The nanobody covered a largely helical surface of the fluoride ion transporter CrcB from Triparma. At its centre, a helix ran out into a proline-rich loop, and neighbouring helices added hydrophobic side chains. All structures and binding effects described here were computed, not measured.

Target sequence: MIPTALDIAALTVGASFGATTRHVISQHATKSQAFGALHIAKINIIGSLLLGTLAGVNKGATMLPPPAVVPSAVPKFSLIQSLPNPRLTLLLGVGFCGSLTTFSTFSLDMIKLLEAAEYTTCLRYFALNNVGGAAAAGIGYFGAMKLLKRYGAAIASKKV

Starting nanobody: QVQLVETGGGLVQAGGSLRLSCAASGNISDIGTAGWYRQAPGKQRELVAAIFGFDITVYADSVQGRFTISRDNAKNAVYLQMNSLTPEDTAVYFCNARVLPDDDYFYPEPYWGQGTQVTVSS

The two are predicted to dock like this:
Amino acid sequence: MIPTALDIAALTVGASFGATTRHVISQHATKSQAFGALHIAKINIIGSLLLGTLAGVNKGATMLPPPAVVPSAVPKFSLIQSLPNPRLTLLLGVGFCGSLTTFSTFSLDMIKLLEAAEYTTCLRYFALNNVGGAAAAGIGYFGAMKLLKRYGAAIASKKV
Amino acid sequence: QVQLVETGGGLVQAGGSLRLSCAASGNISDIGTAGWYRQAPGKQRELVAAIFGFDITVYADSVQGRFTISRDNAKNAVYLQMNSLTPEDTAVYFCNARVLPDDDYFYPEPYWGQGTQVTVSS
């Protein structure tokens, strides 16, 4: 599919905020200096959590009944009923999380740590980015699915 | 590309049973929701039964307790067990399924089958 003008606008807005957020955090971390490389790991973990959460919400929302078959006794929230939303997914996912996180800076930091003979720090940094990132994505994904499952159970319990 | 194929329809006497099957013809992602709809001559298509994620099932009042919807995600198949059939159940039965998106921003439209005739004689 060729992206529409609205798709490009959503990506651009998300990317602008993502890149700006990372830059501001990096400036603040430079002033603190003791955790320069650590702030990139935190950014990648947070971004992975956000993207995992978005993916879990999108999957869970496609598993819920449409409004037409939800009993009238159950609240019908317009936000849940409008999910998944393609433009919001582009804005928050590919745009914001994609620009917030960074593999290239993580990779360069690894080389700088090796050059400085900081092997223990290099190993910890590798583990934080990769294991921490994957764990955060999993927590976000399955956490969102669990919350939507609870909402689905409320629908099922009130279908009389 | 991907199509749903209904099987199991036919002629049955009142009080009888049929089991409808609906399977995807190709490789698809996990099914998020699926349902059975029917359309009798001269009437609008109506929901008969649906199965959603989180083990949620929904039935039309007219079939509650007689019909059971189920699915087997390993086979990408959805079933409708129809018991205690009456002539009013005579219709073309369509299956419908929506898959979970493979892409961050693409939300596929539901797949529909072509329908299978169920005729219940008195």

Residues are numbered sequentially along each chain, not by an antibody scheme. At the start, the binder's CDR1 residue Thr33 rested on target Met63. In CDR2, Phe52 lay along target Leu64 to Pro66, Gly53 made a backbone hydrogen bond with target Met63, and Phe54 reached from that segment to target Leu148 and Lys149. In CDR3, Tyr105 met target Thr89 and Leu90, while Tyr107 hydrogen-bonded to target Asn58 and touched Pro84.

## Variant 1

T33R, F52N and Y107F together were predicted to weaken binding. No reliable pose emerged, so the cause was uncertain. The replacements put a charge beside target Met63, removed a ring from the target's proline-rich loop and deleted the hydroxyl that probably bonded to target Asn58. The starting nanobody remained the working design.

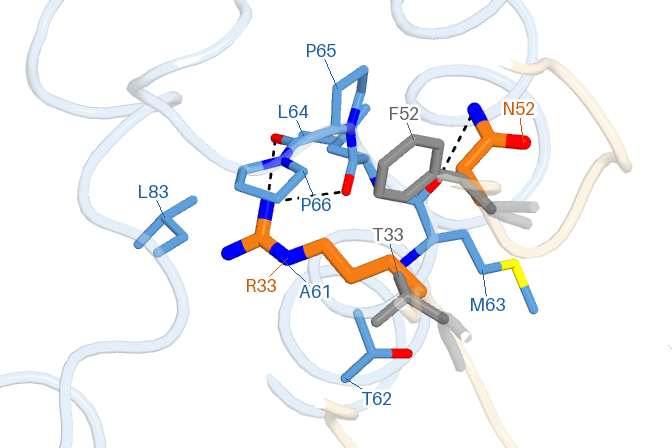
T33R and F52N near target Met63 to Pro66, with old side chains gray, new ones orange and target residues blue. Each close-up shows one of several predicted models, with close polar atoms joined by dashes; the description keeps to bonds found in a majority of the models.

## Variant 2

I56K, in CDR2, was predicted to strengthen binding. Isoleucine had touched target Pro65 and Gly152; lysine lay against target Ala153, and the pose shifted. Binder Asp30 gained a salt bridge to target Lys59, and binder Thr33 gained hydrogen bonds to the backbone of target Thr62. These polar links plausibly outweighed the packing that binder Phe54 lost on target Met63, Leu64 and Leu148. I56K was carried forward.

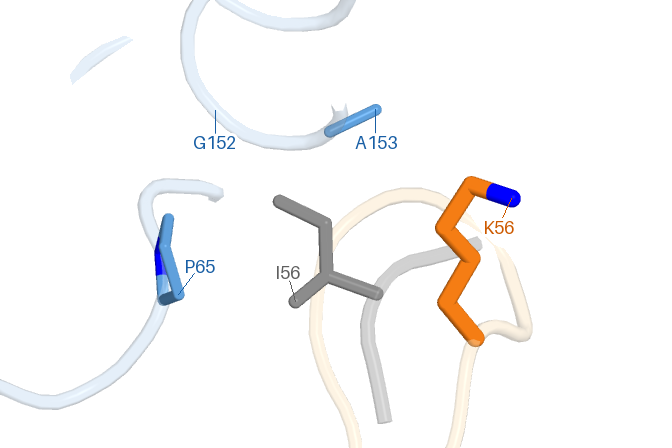
I56K beside target Pro65, Gly152 and Ala153.

## Variant 3

The combination G53R, L100P and F106L was predicted to be severely damaging and was dropped. Binder Gly53 had bonded to the backbone of target Met63, binder Leu100 had grazed target Lys59 and Thr62, and binder Phe106 had covered target Asn58 and Thr89. Arginine may have crowded the close backbone pairing, or proline distorted CDR3, but there was no dependable pose to settle the matter.

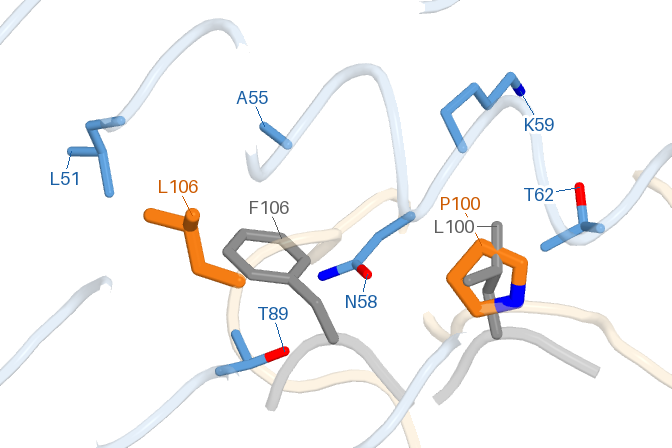
F106L and L100P near target Asn58, Lys59, Thr62 and Thr89.

## Variant 4

A50G, F52L and Y107F were predicted to weaken binding greatly and were not kept. The original side chains had met target prolines: binder Ala50 on Pro66, Phe52 on Pro65 and Tyr107 on Pro86. Trimming all three may have cost too much contact surface, although the variant could not be placed with confidence.

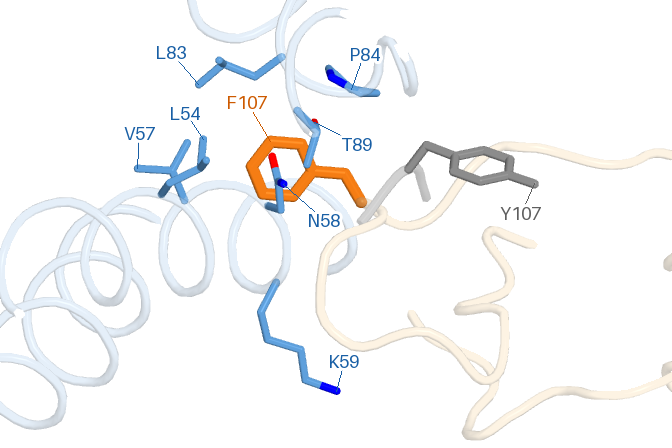
Y107F, with the variant laid onto the earlier design's pose, near target Asn58, Pro84 and Thr89.

## Variant 5

On its own, G32N in CDR1 was predicted to be damaging. Glycine had only brushed target Thr62, whereas asparagine hydrogen-bonded to it and leaned on target Met63. Elsewhere, however, binder Lys56 left target Ala153 and binder Arg98 left target Thr62. A side chain here may have disturbed the loop's fit more than its new bond repaid. Glycine stayed.

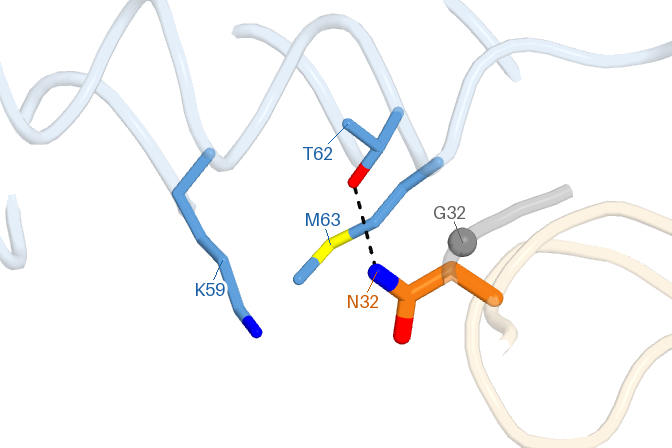
G32N beside target Lys59, Thr62 and Met63.

## Variant 6

Two CDR3 replacements, Y105M and Y107P, were predicted to be advantageous. Binder Tyr105 had bonded to target Asp7 and touched Leu90; methionine instead lay against target Leu51 and Thr89, with its backbone bonded to target Asn58. Binder Tyr107 had packed only against target Pro86, while proline also met target Asn58, Pro84 and Asn85. Binder Arg98 gained hydrogen bonds to the backbone of target Leu64 and Pro65. The smaller residues probably let CDR3 settle closer, and both entered the working design.

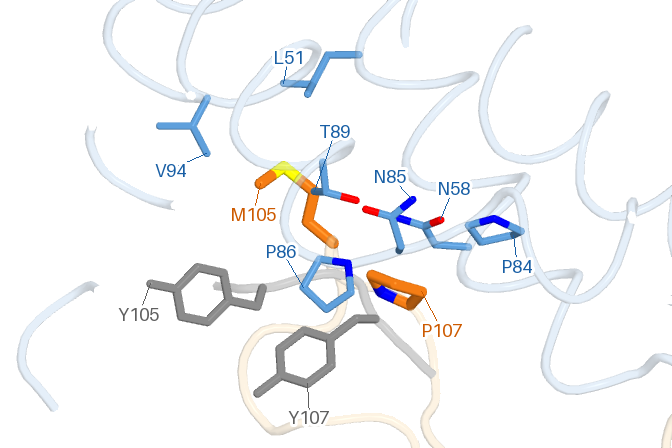
Y105M and Y107P among target Leu51, Asn58, Pro84, Pro86 and Thr89.

## Variant 7

T33Y, V58N and R98L were predicted to weaken binding sharply, and the set was discarded. Binder Thr33 and Arg98 had hydrogen-bonded to the target backbone between Ala61 and Pro65, and binder Val58 had touched target Val69 and Val160. The variant gave no trustworthy pose, so its contacts could neither explain the loss nor assign it to one replacement.

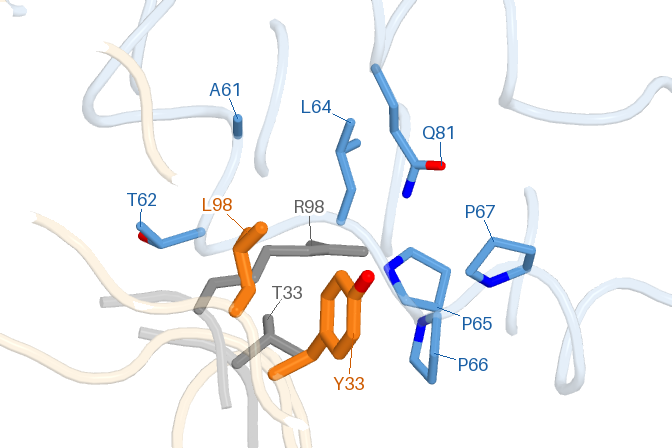
T33Y and R98L near target Ala61, Thr62, Leu64, Pro65 and Pro66.

## Variant 8

Taken together, D55F, F106W and E109T were predicted to be damaging. Binder positions 55 and 109 had no stable target contact before or after. At binder position 106, tryptophan kept phenylalanine's contacts with target Pro86 and Leu90 but lost Thr89, and the salt bridge from framework Asp61 to target Lys159 disappeared. Either loss could have contributed. None of the three was retained.

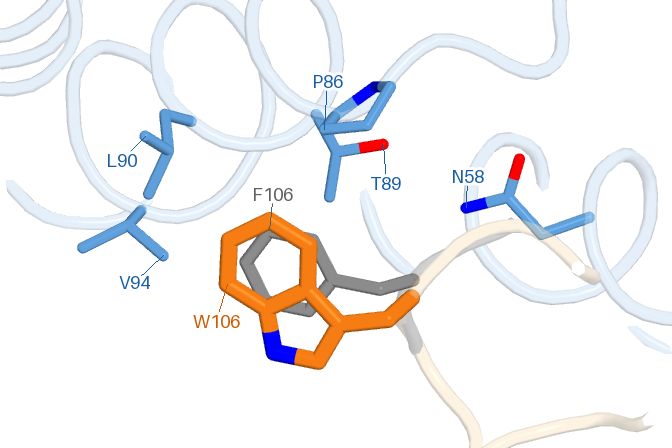
F106W near target Pro86, Thr89, Leu90 and Val94.

## Variant 9

F54M, R98L and P108G were predicted to strengthen binding, and all were carried forward. Binder Phe54 had by then lost steady contact, and methionine only grazed target Lys149. Binder Leu98 gave up arginine's bonds to the target backbone and rested on target Thr62. Binder Gly108 scarcely reached that threonine, where proline had packed against it and target Ala61. Although binder Phe52 gained target Leu64, the contacts did not readily explain the improvement; a freer CDR3 or one less charge to desolvate were possibilities.

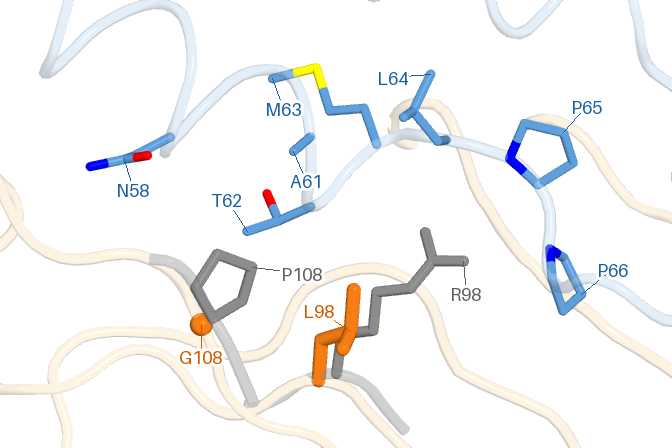
R98L and P108G near target Asn58 and Ala61 to Pro66.

## Variant 10

The pair G32H and G108Q was predicted to be highly damaging. Both binder glycines had sat just within reach of target Thr62, and no reliable pose remained after their replacement. The larger side chains may have crowded this spot or restricted the loops, consistent with G32N. Both glycines were kept.

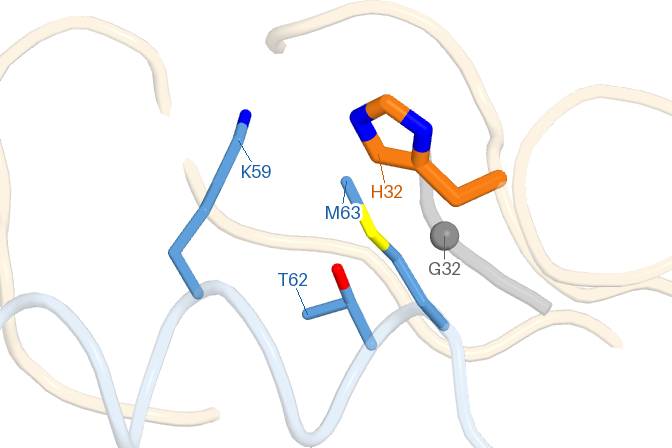
G32H near target Lys59, Thr62 and Met63.

## Variant 11

T33M, G53V and G108Q were predicted to weaken binding substantially, leaving the working design unchanged. Binder Thr33 and Gly53 had paired backbone to backbone with target Thr62 and Met63, and binder Gly108 had skimmed the same threonine. Branched valine might have obstructed that pairing, as suspected for arginine in variant 3, but the pose was uncertain and no replacement was isolated.

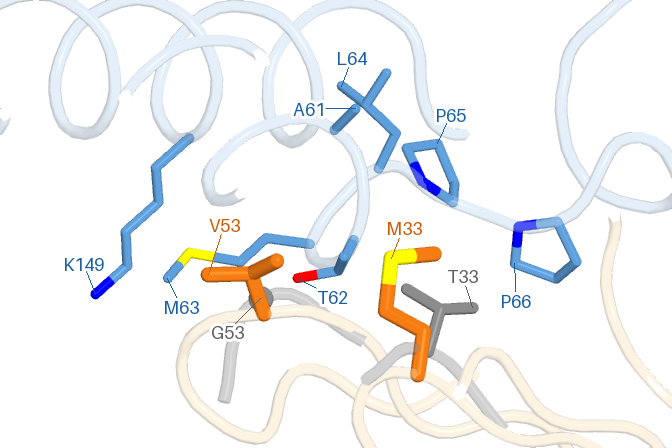
T33M and G53V, with the variant laid onto the earlier design's pose, near target Ala61 to Pro66 and Lys149.

## Variant 12

L98Y in CDR3 was predicted to be tolerated, with binding about unchanged. Tyrosine kept leucine's contact with target Thr62 and added a hydrogen bond to target Gln81. Binder Thr33 also gained a bond to the backbone of target Met63, and binder Phe106 regained target Pro86. The new bonds perhaps only replaced bonds to water. The working design kept leucine.

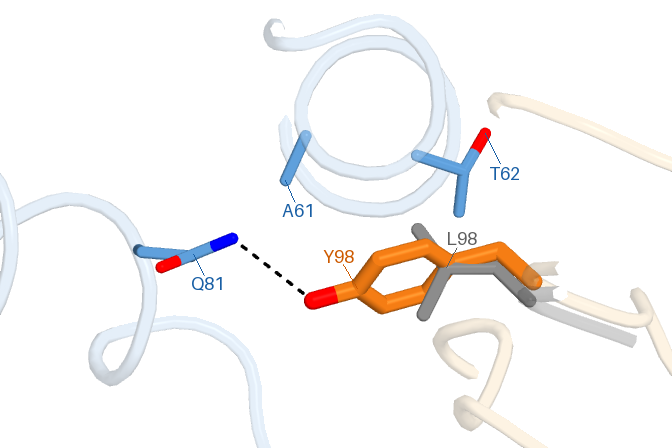
L98Y beside target Ala61, Thr62 and Gln81.

## Variant 13

G32S, Y59V and P107V were jointly predicted to weaken binding and were set aside. Binder Ser32 hydrogen-bonded to target Thr62, while binder Val59 lost tyrosine's faint contact with target Val160. Binder Val107 kept target Pro84 and Pro86 but traded target Asn58 and Asn85 for Thr89, and binder Phe106 left target Thr89 and Leu90. Rearranged CDR3 packing may have been costly, as may the loss of binder Gly32.

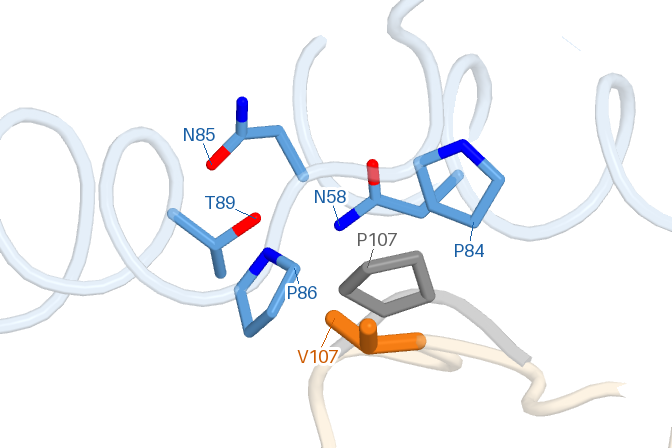
P107V among target Asn58, Pro84, Asn85, Pro86 and Thr89.

## Variant 14

The adjacent replacements F106W and P107G were predicted to be damaging. Tryptophan stayed on target Thr89 and Leu90 but exchanged Val94 for Pro86. Glycine made only glancing contacts where proline had fitted against target Asn58 and Pro84 to Pro86. Lost packing and rigidity offered one explanation, although tryptophan had also appeared in the weaker variant 8. Neither was adopted.

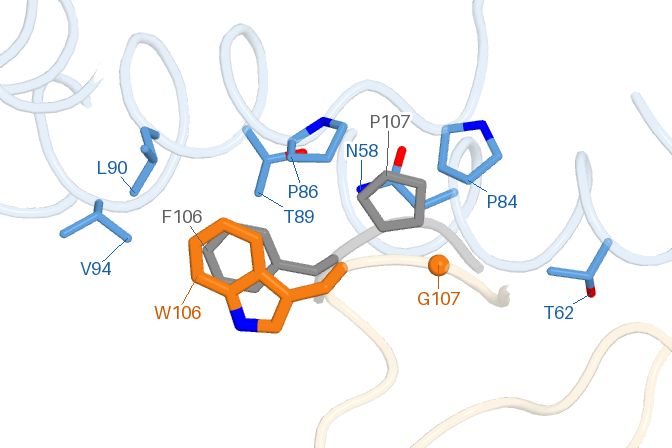
F106W and P107G near target Asn58, Pro84, Pro86, Thr89 and Leu90.

## Variant 15

T33Y, M54F and V58N were predicted to leave binding about the same. Binder Tyr33 lost threonine's side-chain hydrogen bonds but kept the backbone pairing with target Thr62 and spread over target Leu64 to Pro66. Binder Phe54, unlike methionine, packed against target Met63, Leu64, Met145, Leu148 and Lys149. These gains may have been offset: asparagine at binder position 58 lost valine's contact with target Val69, and binder Asp30 lost its salt bridge to target Lys59. The working design stood.

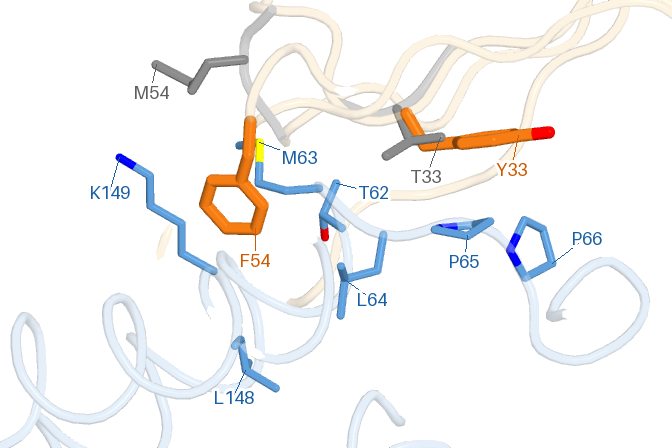
T33Y and M54F among target Thr62 to Pro66, Leu148 and Lys149.

## Variant 16

D30E, T33Y and M54F were predicted to strengthen binding, and all three were kept. The aromatic rings made the same broadened contacts as in variant 15, while binder Glu30 preserved the salt bridge that aspartate had made to target Lys59. The two variants differed only at binder positions 30 and 58, so the advantage over variant 15 presumably came from the longer acid, the retained valine or both.

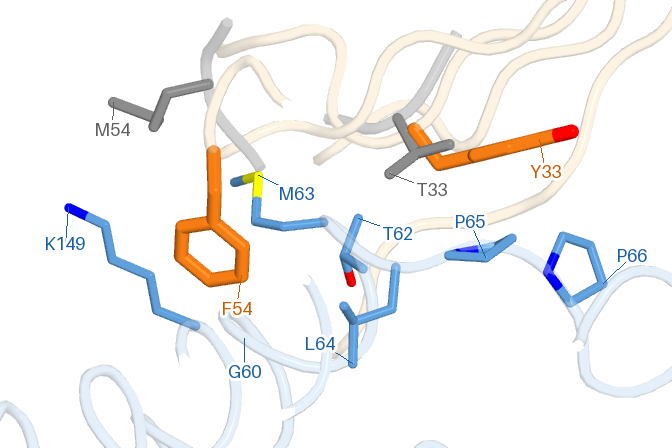
T33Y and M54F among target Gly60, Thr62 to Pro66 and Lys149.

## The resulting design

Variant 16 was the best design overall, predicted to bind far more strongly than the start, with a confidently modelled interface. It carried D30E, T33Y, I56K, R98L, Y105M, Y107P and P108G; binder position 54 had returned to phenylalanine.

Final nanobody: QVQLVETGGGLVQAGGSLRLSCAASGNISEIGYAGWYRQAPGKQRELVAAIFGFDKTVYADSVQGRFTISRDNAKNAVYLQMNSLTPEDTAVYFCNALVLPDDDMFPGEPYWGQGTQVTVSS

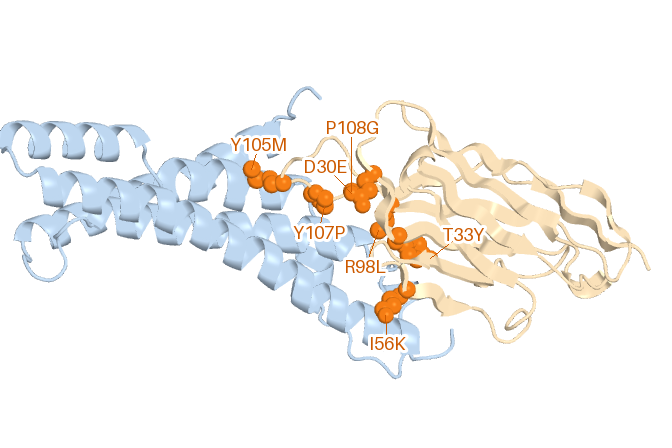
The whole final complex, with the target pale blue, the binder pale orange and side chains that differ from the start as orange spheres.

The predictions favoured a central backbone pairing, from binder positions 33 and 53 to target Thr62 and Met63, surrounded by aromatic packing. Binder Tyr33, Phe52 and Phe54 covered the target's proline-rich loop and the helix bearing target Met145 to Ile155. In CDR3, the favoured set was flexible, nonpolar Met105, aromatic Phe106 and compact Pro107, spanning target Leu51, Asn58 and Pro84 to Val94. Leucine and tyrosine served about equally at binder position 98. Around this core, the predictions favoured an acid at binder position 30 facing target Lys59 and lysine at 56 along target Ala153 and Ala156, with nonpolar Val58 and acidic Asp61 of the binder retained against the target's C-terminal end.

The predictions argued against a side chain at binder position 32, even one that added hydrogen bonds. On the weaker evidence of combined replacements, they also disfavoured replacing binder Gly53 or Pro107, shrinking Phe52, resizing Phe106 or placing glutamine at 108. Overall, they appeared to reward a close fit of the loops more than extra hydrogen bonds.